The target is the archaeal large ribosomal subunit protein eL30.

Target sequence: MDIGRELKIAINTGKVYFGVSQAKKAVRKGEAKLVIVAKNCPEKISGARVYEYPGTNVELGTVCGKPFPISAVTIVNEGESKILRLGE

Starting nanobody (VHH), numbered sequentially along the chain: EVQLLESGGGEVQPGGSLRLSCAASGFTVSSYYMSWYRQAPGKQREWVSVIYPSGKTYYAESVKGRFTISRDNAKNTLYLQMSSLRAEDTAVYYCVRIDFYDGGGYYTLTAYWGQGTLVTVKP

The two are predicted to dock like this:
């Protein structure tokens, strides 16, 4: 699976949050289907399914279409992507 | 040729303020994502802030509320206004042009770096 491609599809066709604070919020609300974390994510995220992205927050930010680092990406709705199959 | 020339660094007391400038040439500042990064001795480069072509701004949590990124399009210059400075802000600060592309199936990023300007916050 190409994680970057599937993330782009999820962002464009589904519902995705960026950042550790948004991830924690979504987990508390029960909205988080998957949380993807960068290798250098400064905080642990629990209470939802977590997948570690094989890159830094700069690399994760780039694949998510952001010109700045992102440590956590929360999938609320996968849209047309296969992103929820990560780690299977 | 893309050139980025930072200035305005120096020594400052804790709680003080500095404004960094980045004179750009070879391109129009307002047409690109423009960013500040910093590197403290012995540490990896750390993102500080970005301004979008639209003027939208974002900040690292460690500087939010204390630093302000801005630009002067007439002078083709990027700024970083730093206030409430702390010892941990001591670093070389880099002006960065970000070329951010939708490559059809992937996003890609290319960065053009200035030479840096040193900010030292004295104890």
């Amino acid at each position: 699976m190409d994680i970057g491609r599937e993330l782009k599809i999820a962002i464009n066709t589904g519902k995705v949050y960026f950042g550790v604070s948004q991830a924690k919020k979504a987990v508390r609300k029960g909205e988080a289907k998957l949380v993807i974390v960068a290798k250098n994510c400064p905080e642990k995220i629990s209470g939802a399914r977590v997948y570690e992205y094989p890159g830094t927050n700069v690399e994760l930010g780039t694949v998510c279409g952001k010109p700045f680092p992102i440590s956590a990406v929360t999938i609320v709705n996968e849209g047309e992507s296969k992103i929820l199959r990560l780690g299977e | 040729e893309v050139q980025l020339l930072e200035s305005g660094g120096g020594e400052v007391q804790p709680g003080g303020s500095l404004r960094l400038s980045c004179a750009a040439s070879g391109f129009t500042v307002s047409s690109y994502y423009m960013s500040w990064y910093r590197q403290a001795p012995g540490k990896q480069r750390e993102w500080v802030s970005v301004i979008y072509p639209s003027g939208k701004t974002y900040y690292a949590e460690s500087v939010k509320g204390r630093f302000t990124i801005s630009r002067d399009n007439a002078k083709n210059t990027l700024y970083l206004q730093m206030s409430s400075l702390r010892a941990e802000d001591t670093a070389v600060y880099y002006c960065v042009r970000i070329d951010f592309y939708d490559g059809g199936g992937y996003y890609t990023l290319t960065a053009y770096w200035g030479q840096g300007t040193l900010v030292t916050v004295k104890p």

All structures and binding outcomes below come from computation, not from experiment.

## Candidate 1: position 98

The substitution is Ile98 to Arg, in CDR3 of the starting binder, which has no reliable pose from which to read contacts. Carrying it, the binder is predicted to be weaker than this parent. The candidate's pose is also uncertain, leaving the loss unexplained.

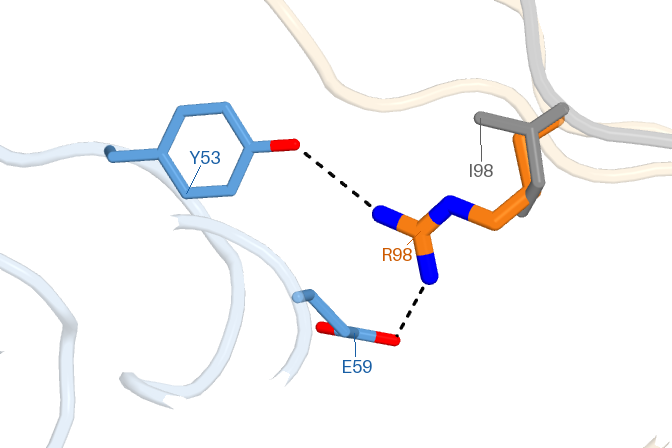
Ile98 to Arg near target Tyr53 and Glu59, with the parent laid onto the new pose, the old side chain gray, the new one orange and target residues blue. Dashes in these pictures mark polar contacts in a single prediction; the description keeps to bonds found in a majority of the models.

## Candidate 2: position 52

Tyr52 to Leu replaces a CDR2 ring whose contacts are unknown. If it is introduced, binding is expected to stay about the same. The pose remains unresolved, and the parent is kept.

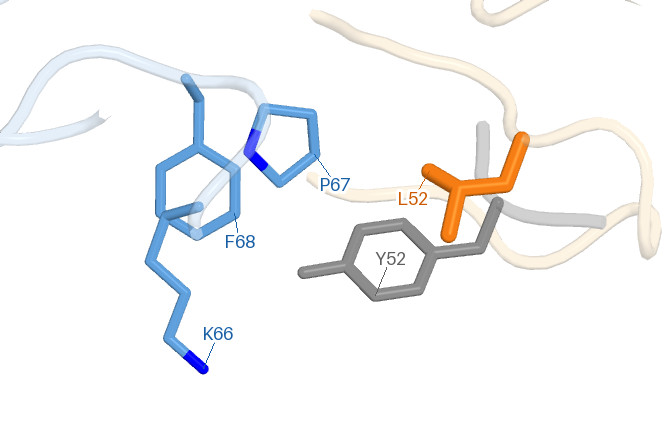
Tyr52 to Leu beside target Lys66, Pro67 and Phe68.

## Candidate 3: positions 58 and 109

Tyr58 to Phe in CDR2 accompanies Leu109 to Ile in CDR3, again without known contacts. For this pair, the prediction is looser binding. Both changes are conservative, and with no dependable pose neither can be singled out.

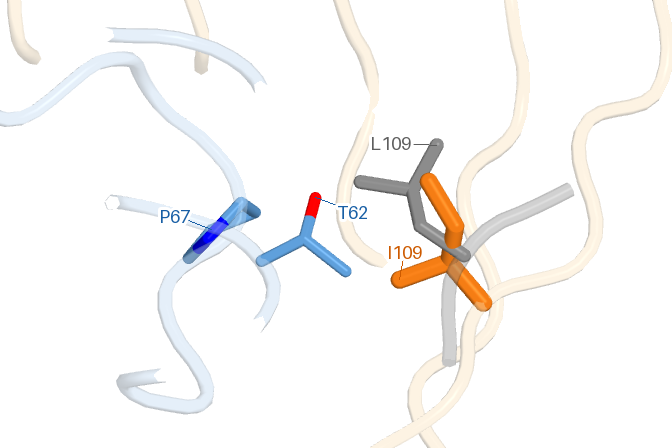
Leu109 to Ile with target Thr62 and Pro67.

## Candidate 4: position 100

Phe100 to Leu trades a CDR3 ring with no established contacts for a smaller aliphatic side chain. With it, the binder is predicted to be far stronger, and it becomes the parent. A defined pose emerges, with Leu100 against Gly65 and Lys66 in a target loop. Glycine leaves the backbone exposed, and leucine may fit that surface more easily than a rigid ring.

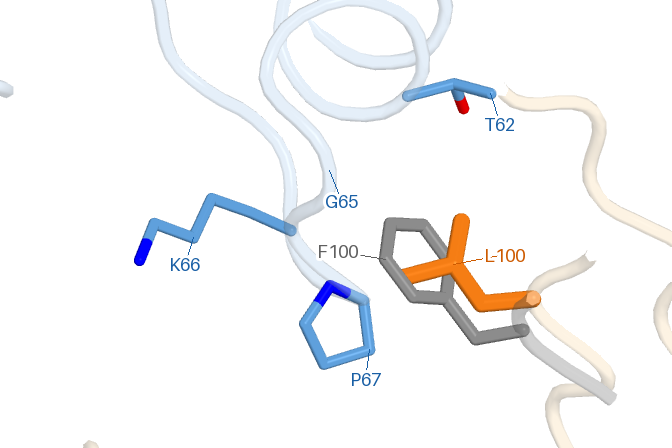
Phe100 to Leu among target Thr62, Gly65, Lys66 and Pro67.

## Candidate 5: positions 58 and 102

Tyr58 to Met is combined with Asp102 to Trp in CDR3. In the parent, Tyr58 rests on target Phe68, and Asp102 forms a salt bridge with target Lys8. If both are introduced, computed binding stays about level, and neither is retained. Met58 still meets Phe68, while Trp102 lies against Lys8, which loses its contact with binder Tyr107. Packing along the lysine may offset the lost charge pair.

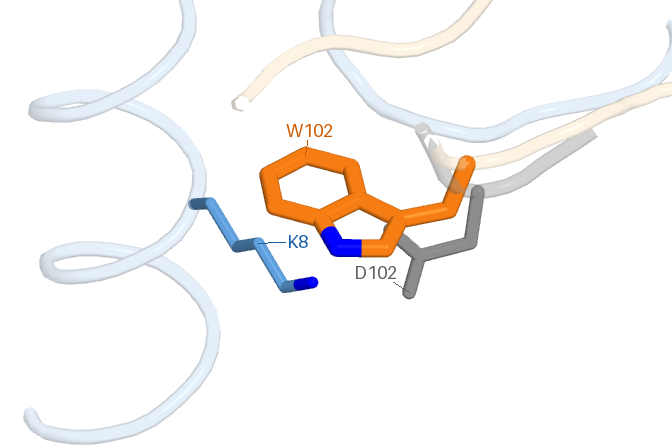
Asp102 to Trp next to target Lys8.

## Candidate 6: position 58

Tyr58 to His changes the ring that touches target Phe68. For this substitution, predicted binding matches the parent, which stays in place. His58 preserves the contact, suggesting that a smaller, more polar ring suffices.

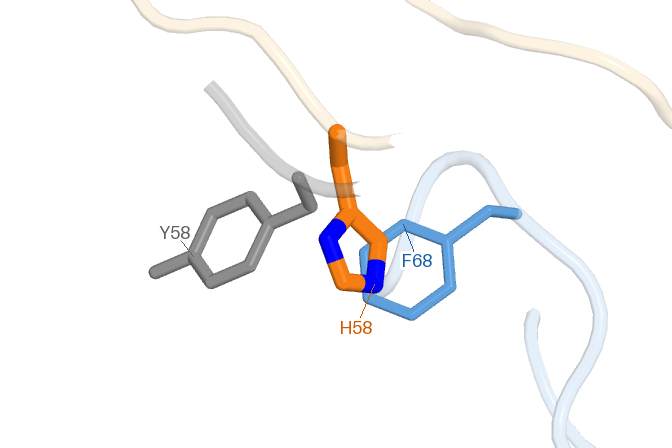
Tyr58 to His beside target Phe68.

## Candidate 7: position 33

Tyr33 to Thr alters a CDR1 residue lying against target Pro67. Carrying threonine, the binder is predicted to be far weaker, and it can no longer be placed reliably. Aromatic faces pair well with proline rings, and a short, branched side chain probably cannot supply that surface.

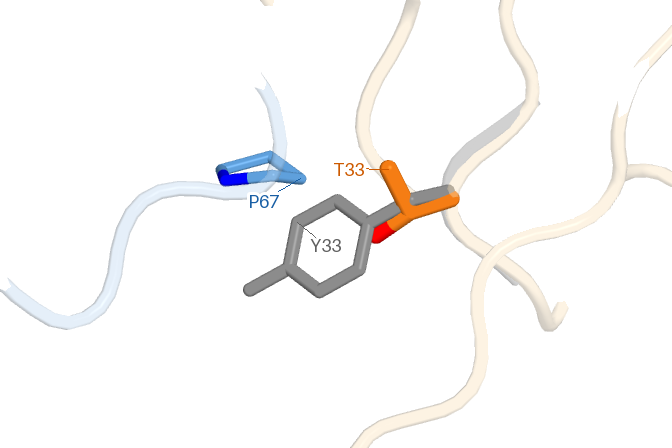
Tyr33 to Thr near target Pro67, with the candidate laid onto the parent's pose.

## Candidate 8: position 52

Tyr52 to Phe removes the hydroxyl from another ring on target Pro67. If it is made, binding is expected to remain much the same, and the parent stands. Phe52 touches both Pro67 and Phe68 of the target, so the hydroxyl appears dispensable.

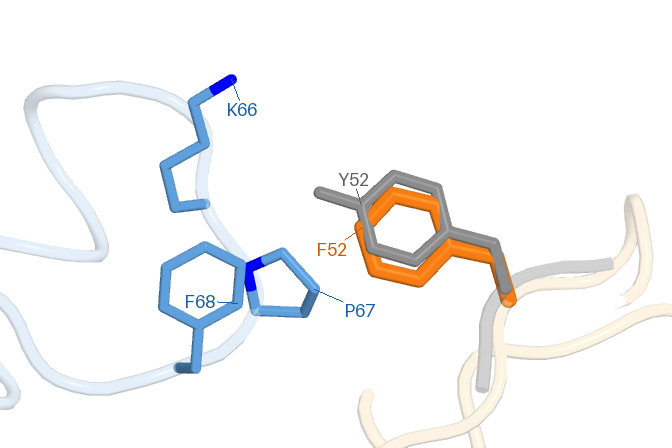
Tyr52 to Phe with target Lys66, Pro67 and Phe68.

## Candidate 9: positions 58 and 107

Tyr58 to His, at target Phe68, is paired with Tyr107 to Phe in CDR3, where tyrosine spans target Lys8, Thr62, Cys64 and Gly65. For this pair, modelled binding resembles the parent's, and neither is adopted. Both positions keep their partners, implying that the ring at 107 matters more than its hydroxyl.

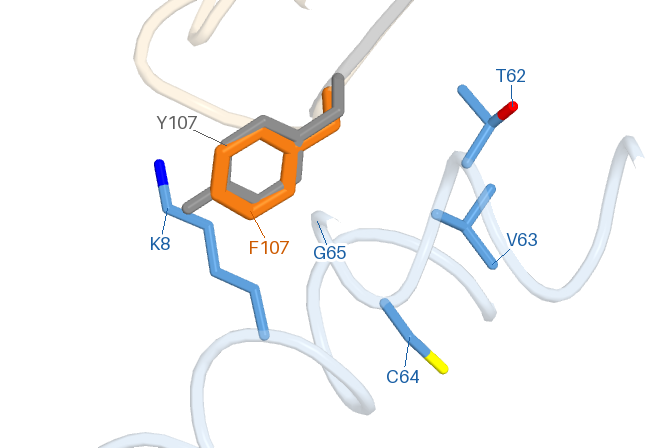
Tyr107 to Phe among target Lys8, Thr62, Val63, Cys64 and Gly65.

## Candidate 10: positions 52 and 98

Tyr52 to Trp and Ile98 to Trp enlarge two residues that contact target Pro67. With both, the binder is predicted to be much weaker, and its pose becomes uncertain. Two indole rings may overcrowd the space around the proline, although their effects are not separated.

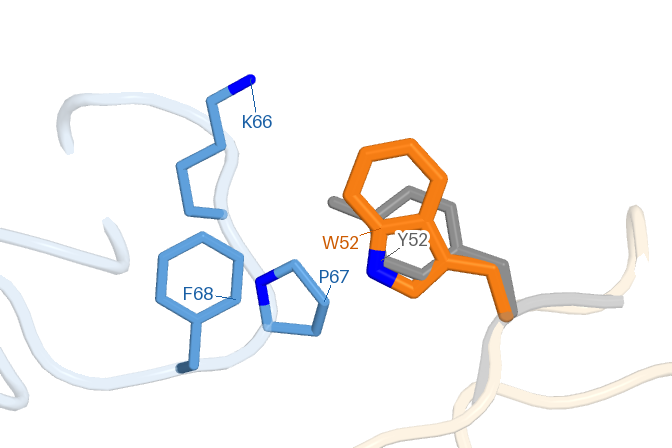
Tyr52 to Trp near target Lys66, Pro67 and Phe68, with the candidate laid onto the parent's pose.

## Candidate 11: positions 58 and 111

Tyr58 to His is joined by Ala111 to Met in CDR3. Tyr58 touches target Phe68, whereas Ala111 has no persistent partner. If both are introduced, binding is predicted to improve, and this candidate becomes the parent. His58 stays on Phe68, binder Val50 now reaches that ring too, and Met111 grazes target Val58. Because His58 alone is neutral, the gain probably depends on methionine, perhaps through a small shift in seating, since its own contact is marginal.

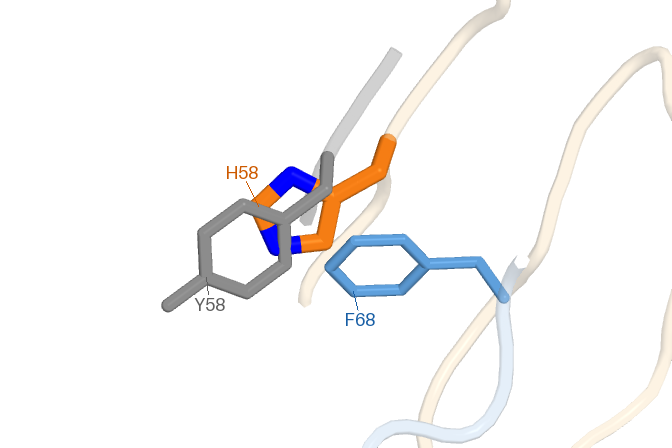
Tyr58 to His against target Phe68.

## Candidate 12: positions 105 and 107

Gly105 to Arg and Tyr107 to Leu both fall in CDR3. Gly105 brushes target Arg5 and Lys8, and Tyr107 covers target Lys8, Thr62, Cys64 and Gly65. For this combination, the prediction is far looser binding. Arg105 gains a salt bridge with target Asp2, but Leu107 retains only Thr62. The lost ring coverage may outweigh the new bridge, and replacing a flexible glycine could add strain.

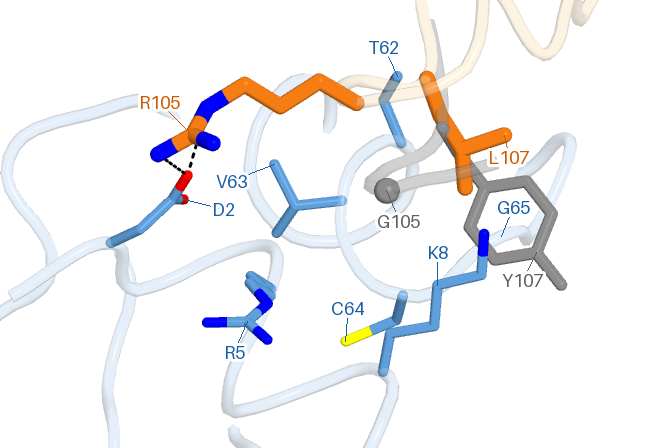
Gly105 to Arg and Tyr107 to Leu with target Asp2, Arg5, Lys8 and Thr62 through Gly65.

## Candidate 13: positions 104 and 109

Gly104 to Ser and Leu109 to Ala also alter CDR3. The Gly104 backbone hydrogen-bonds to target Lys8, and Leu109 leans on target Thr62. Carrying both, the binder is expected to be far weaker, and no trustworthy pose results. Serine may disturb the backbone shape needed for that bond, or alanine may be too short to reach Thr62.

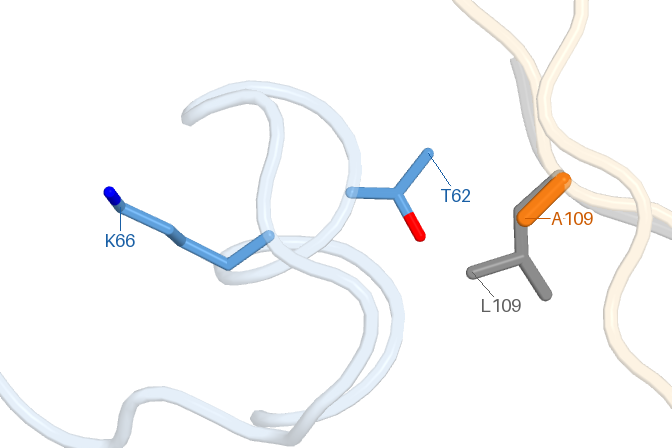
Leu109 to Ala near target Thr62 and Lys66, with the candidate laid onto the parent's pose.

## Candidate 14: position 107

Tyr107 to Gln puts a polar chain in place of the ring on target Lys8, Thr62, Cys64 and Gly65. If it is introduced, predicted binding weakens sharply. Gln107 keeps Thr62 and hydrogen-bonds to the Gly65 backbone, while binder Leu100 also reaches Thr62. These additions apparently cannot replace a broad aromatic face spanning two target helices.

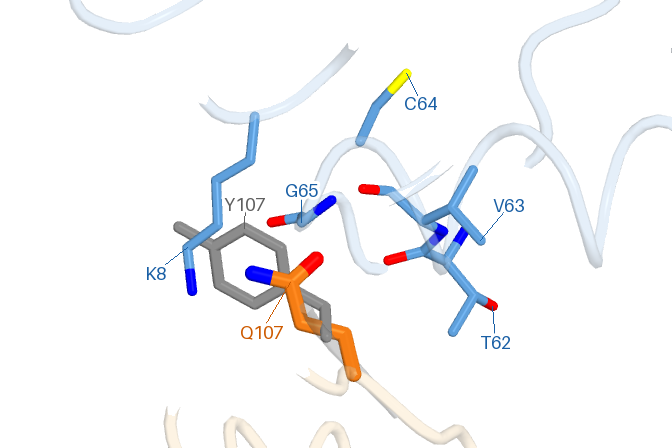
Tyr107 to Gln among target Lys8 and Thr62 through Gly65.

## Candidate 15: positions 50 and 52

Val50 to Met and Tyr52 to Trp add bulk to CDR2, where both residues touch target Pro67 and Val50 also meets target Phe68. For this pair, computed binding is much looser. Each new side chain contacts both target residues, so lost contacts do not explain the result. Crowding against the loop is one possibility.

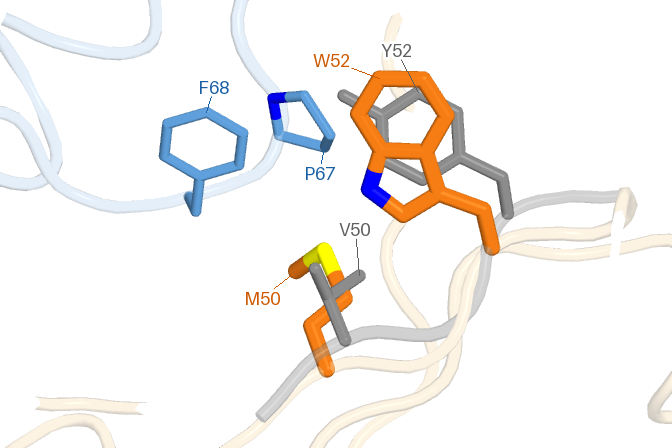
Val50 to Met and Tyr52 to Trp beside target Pro67 and Phe68.

## Candidate 16: positions 50 and 107

Val50 to Trp, at target Pro67 and Phe68, accompanies Tyr107 to Trp, at target Lys8, Thr62, Cys64 and Gly65. With both tryptophans, the binder is predicted to be far weaker and lacks a settled pose. Either site may be too tight for an indole.

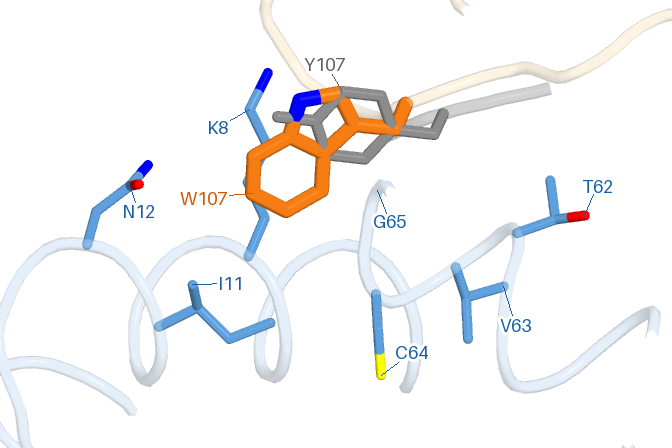
Tyr107 to Trp with target Lys8, Ile11, Asn12 and Thr62 through Gly65.

## Candidate 17: positions 52 and 58

Tyr52 to Trp and His58 to Tyr change residues on target Pro67 and Phe68, respectively. If both are introduced, binding is expected to weaken. Each keeps its partner, so the contacts offer no explanation. Tyrosine and histidine at 58 behave alike in an earlier parent, making the bulk of Trp52 the likelier cause.

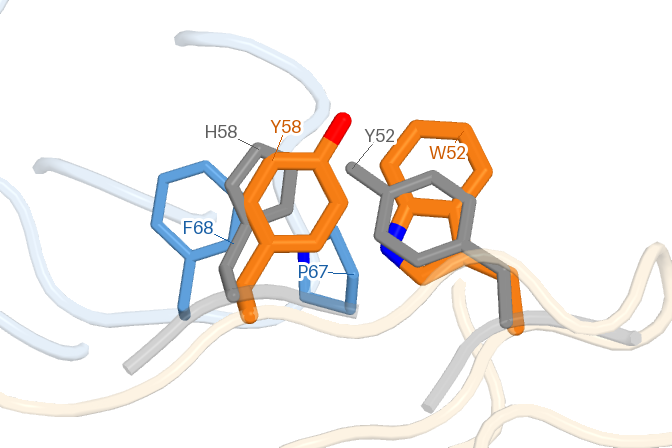
Tyr52 to Trp and His58 to Tyr beside target Pro67 and Phe68.

## Candidate 18: positions 98 and 100

Ile98 to Thr and Leu100 to Thr affect the CDR3 side of the target loop, where Ile98 meets Pro67 and Leu100 meets Gly65 and Lys66. For this pair, the prediction is far looser binding, with no dependable pose. Shorter, more polar side chains probably leave the loop poorly covered, though the share of each is unknown.

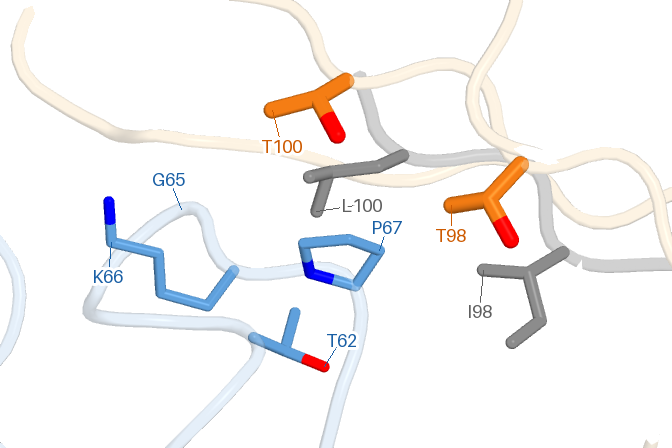
Ile98 to Thr and Leu100 to Thr with target Thr62, Gly65, Lys66 and Pro67.

## Candidate 19: positions 29 and 100

Val29 to Ile in CDR1 is combined with Leu100 to Phe. Val29 has no stable target contact, while Leu100 sits on target Gly65 and Lys66. Carrying both, the binder is predicted to be far weaker. Ile29 likewise finds no steady partner. Phe100 spreads across target Thr62, Gly65, Lys66 and Pro67, and that proline loses binder Ile98 while gaining binder Leu109. Together with candidate 4, this suggests that the ring disturbs neighbouring packing despite touching more of the target.

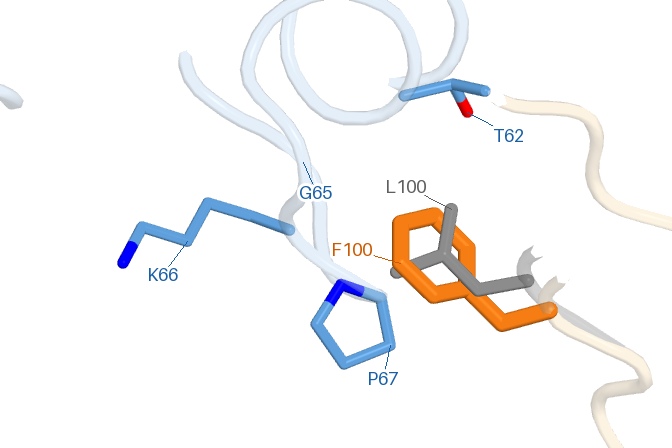
Leu100 to Phe among target Thr62, Gly65, Lys66 and Pro67.

## Resulting design and target preferences

Candidate 11 ranks best overall. It carries Tyr58 to His, Phe100 to Leu and Ala111 to Met, and is predicted to bind far better than the start, with moderate confidence in the modelled interface.

Final sequence: EVQLLESGGGEVQPGGSLRLSCAASGFTVSSYYMSWYRQAPGKQREWVSVIYPSGKTHYAESVKGRFTISRDNAKNTLYLQMSSLRAEDTAVYYCVRIDLYDGGGYYTLTMYWGQGTLVTVKP

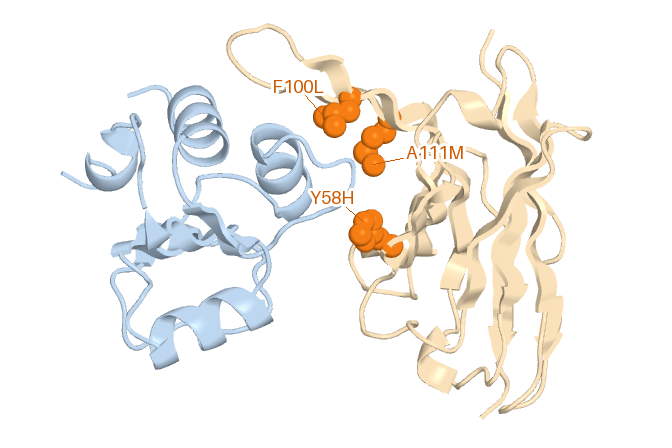
The final complex, with the target pale blue, the binder pale orange and side chains that differ from the start as orange spheres.

The predictions favor a closely fitted, largely nonpolar surface around the target loop from Gly65 to Pro69. Binder Tyr33, Val50, Tyr52 and Ile98 surround target Pro67, while framework Trp47 lies on target Phe68 and Pro69. Leucine is preferred over phenylalanine at binder position 100, and tyrosine over threonine at 33. Position 52 accepts tyrosine or phenylalanine, and position 58, facing target Phe68, accepts tyrosine, histidine and apparently methionine. Methionine at 111 seems helpful alongside His58.

At the target's helices, the predictions favor tyrosine or phenylalanine at binder position 107, reaching from target Lys8 to Thr62. Binder Leu109 adds packing on Thr62, while Asp102 and the Gly104 backbone engage Lys8, although the salt bridge appears replaceable.

They disfavor arginine at 98 and the tested non-aromatic replacements at 33 and 107. On the less direct evidence of paired substitutions, they also argue against added bulk at 50, 52 and 98, shorter side chains at 98, 100 and 109, and replacing the glycines at 104 and 105.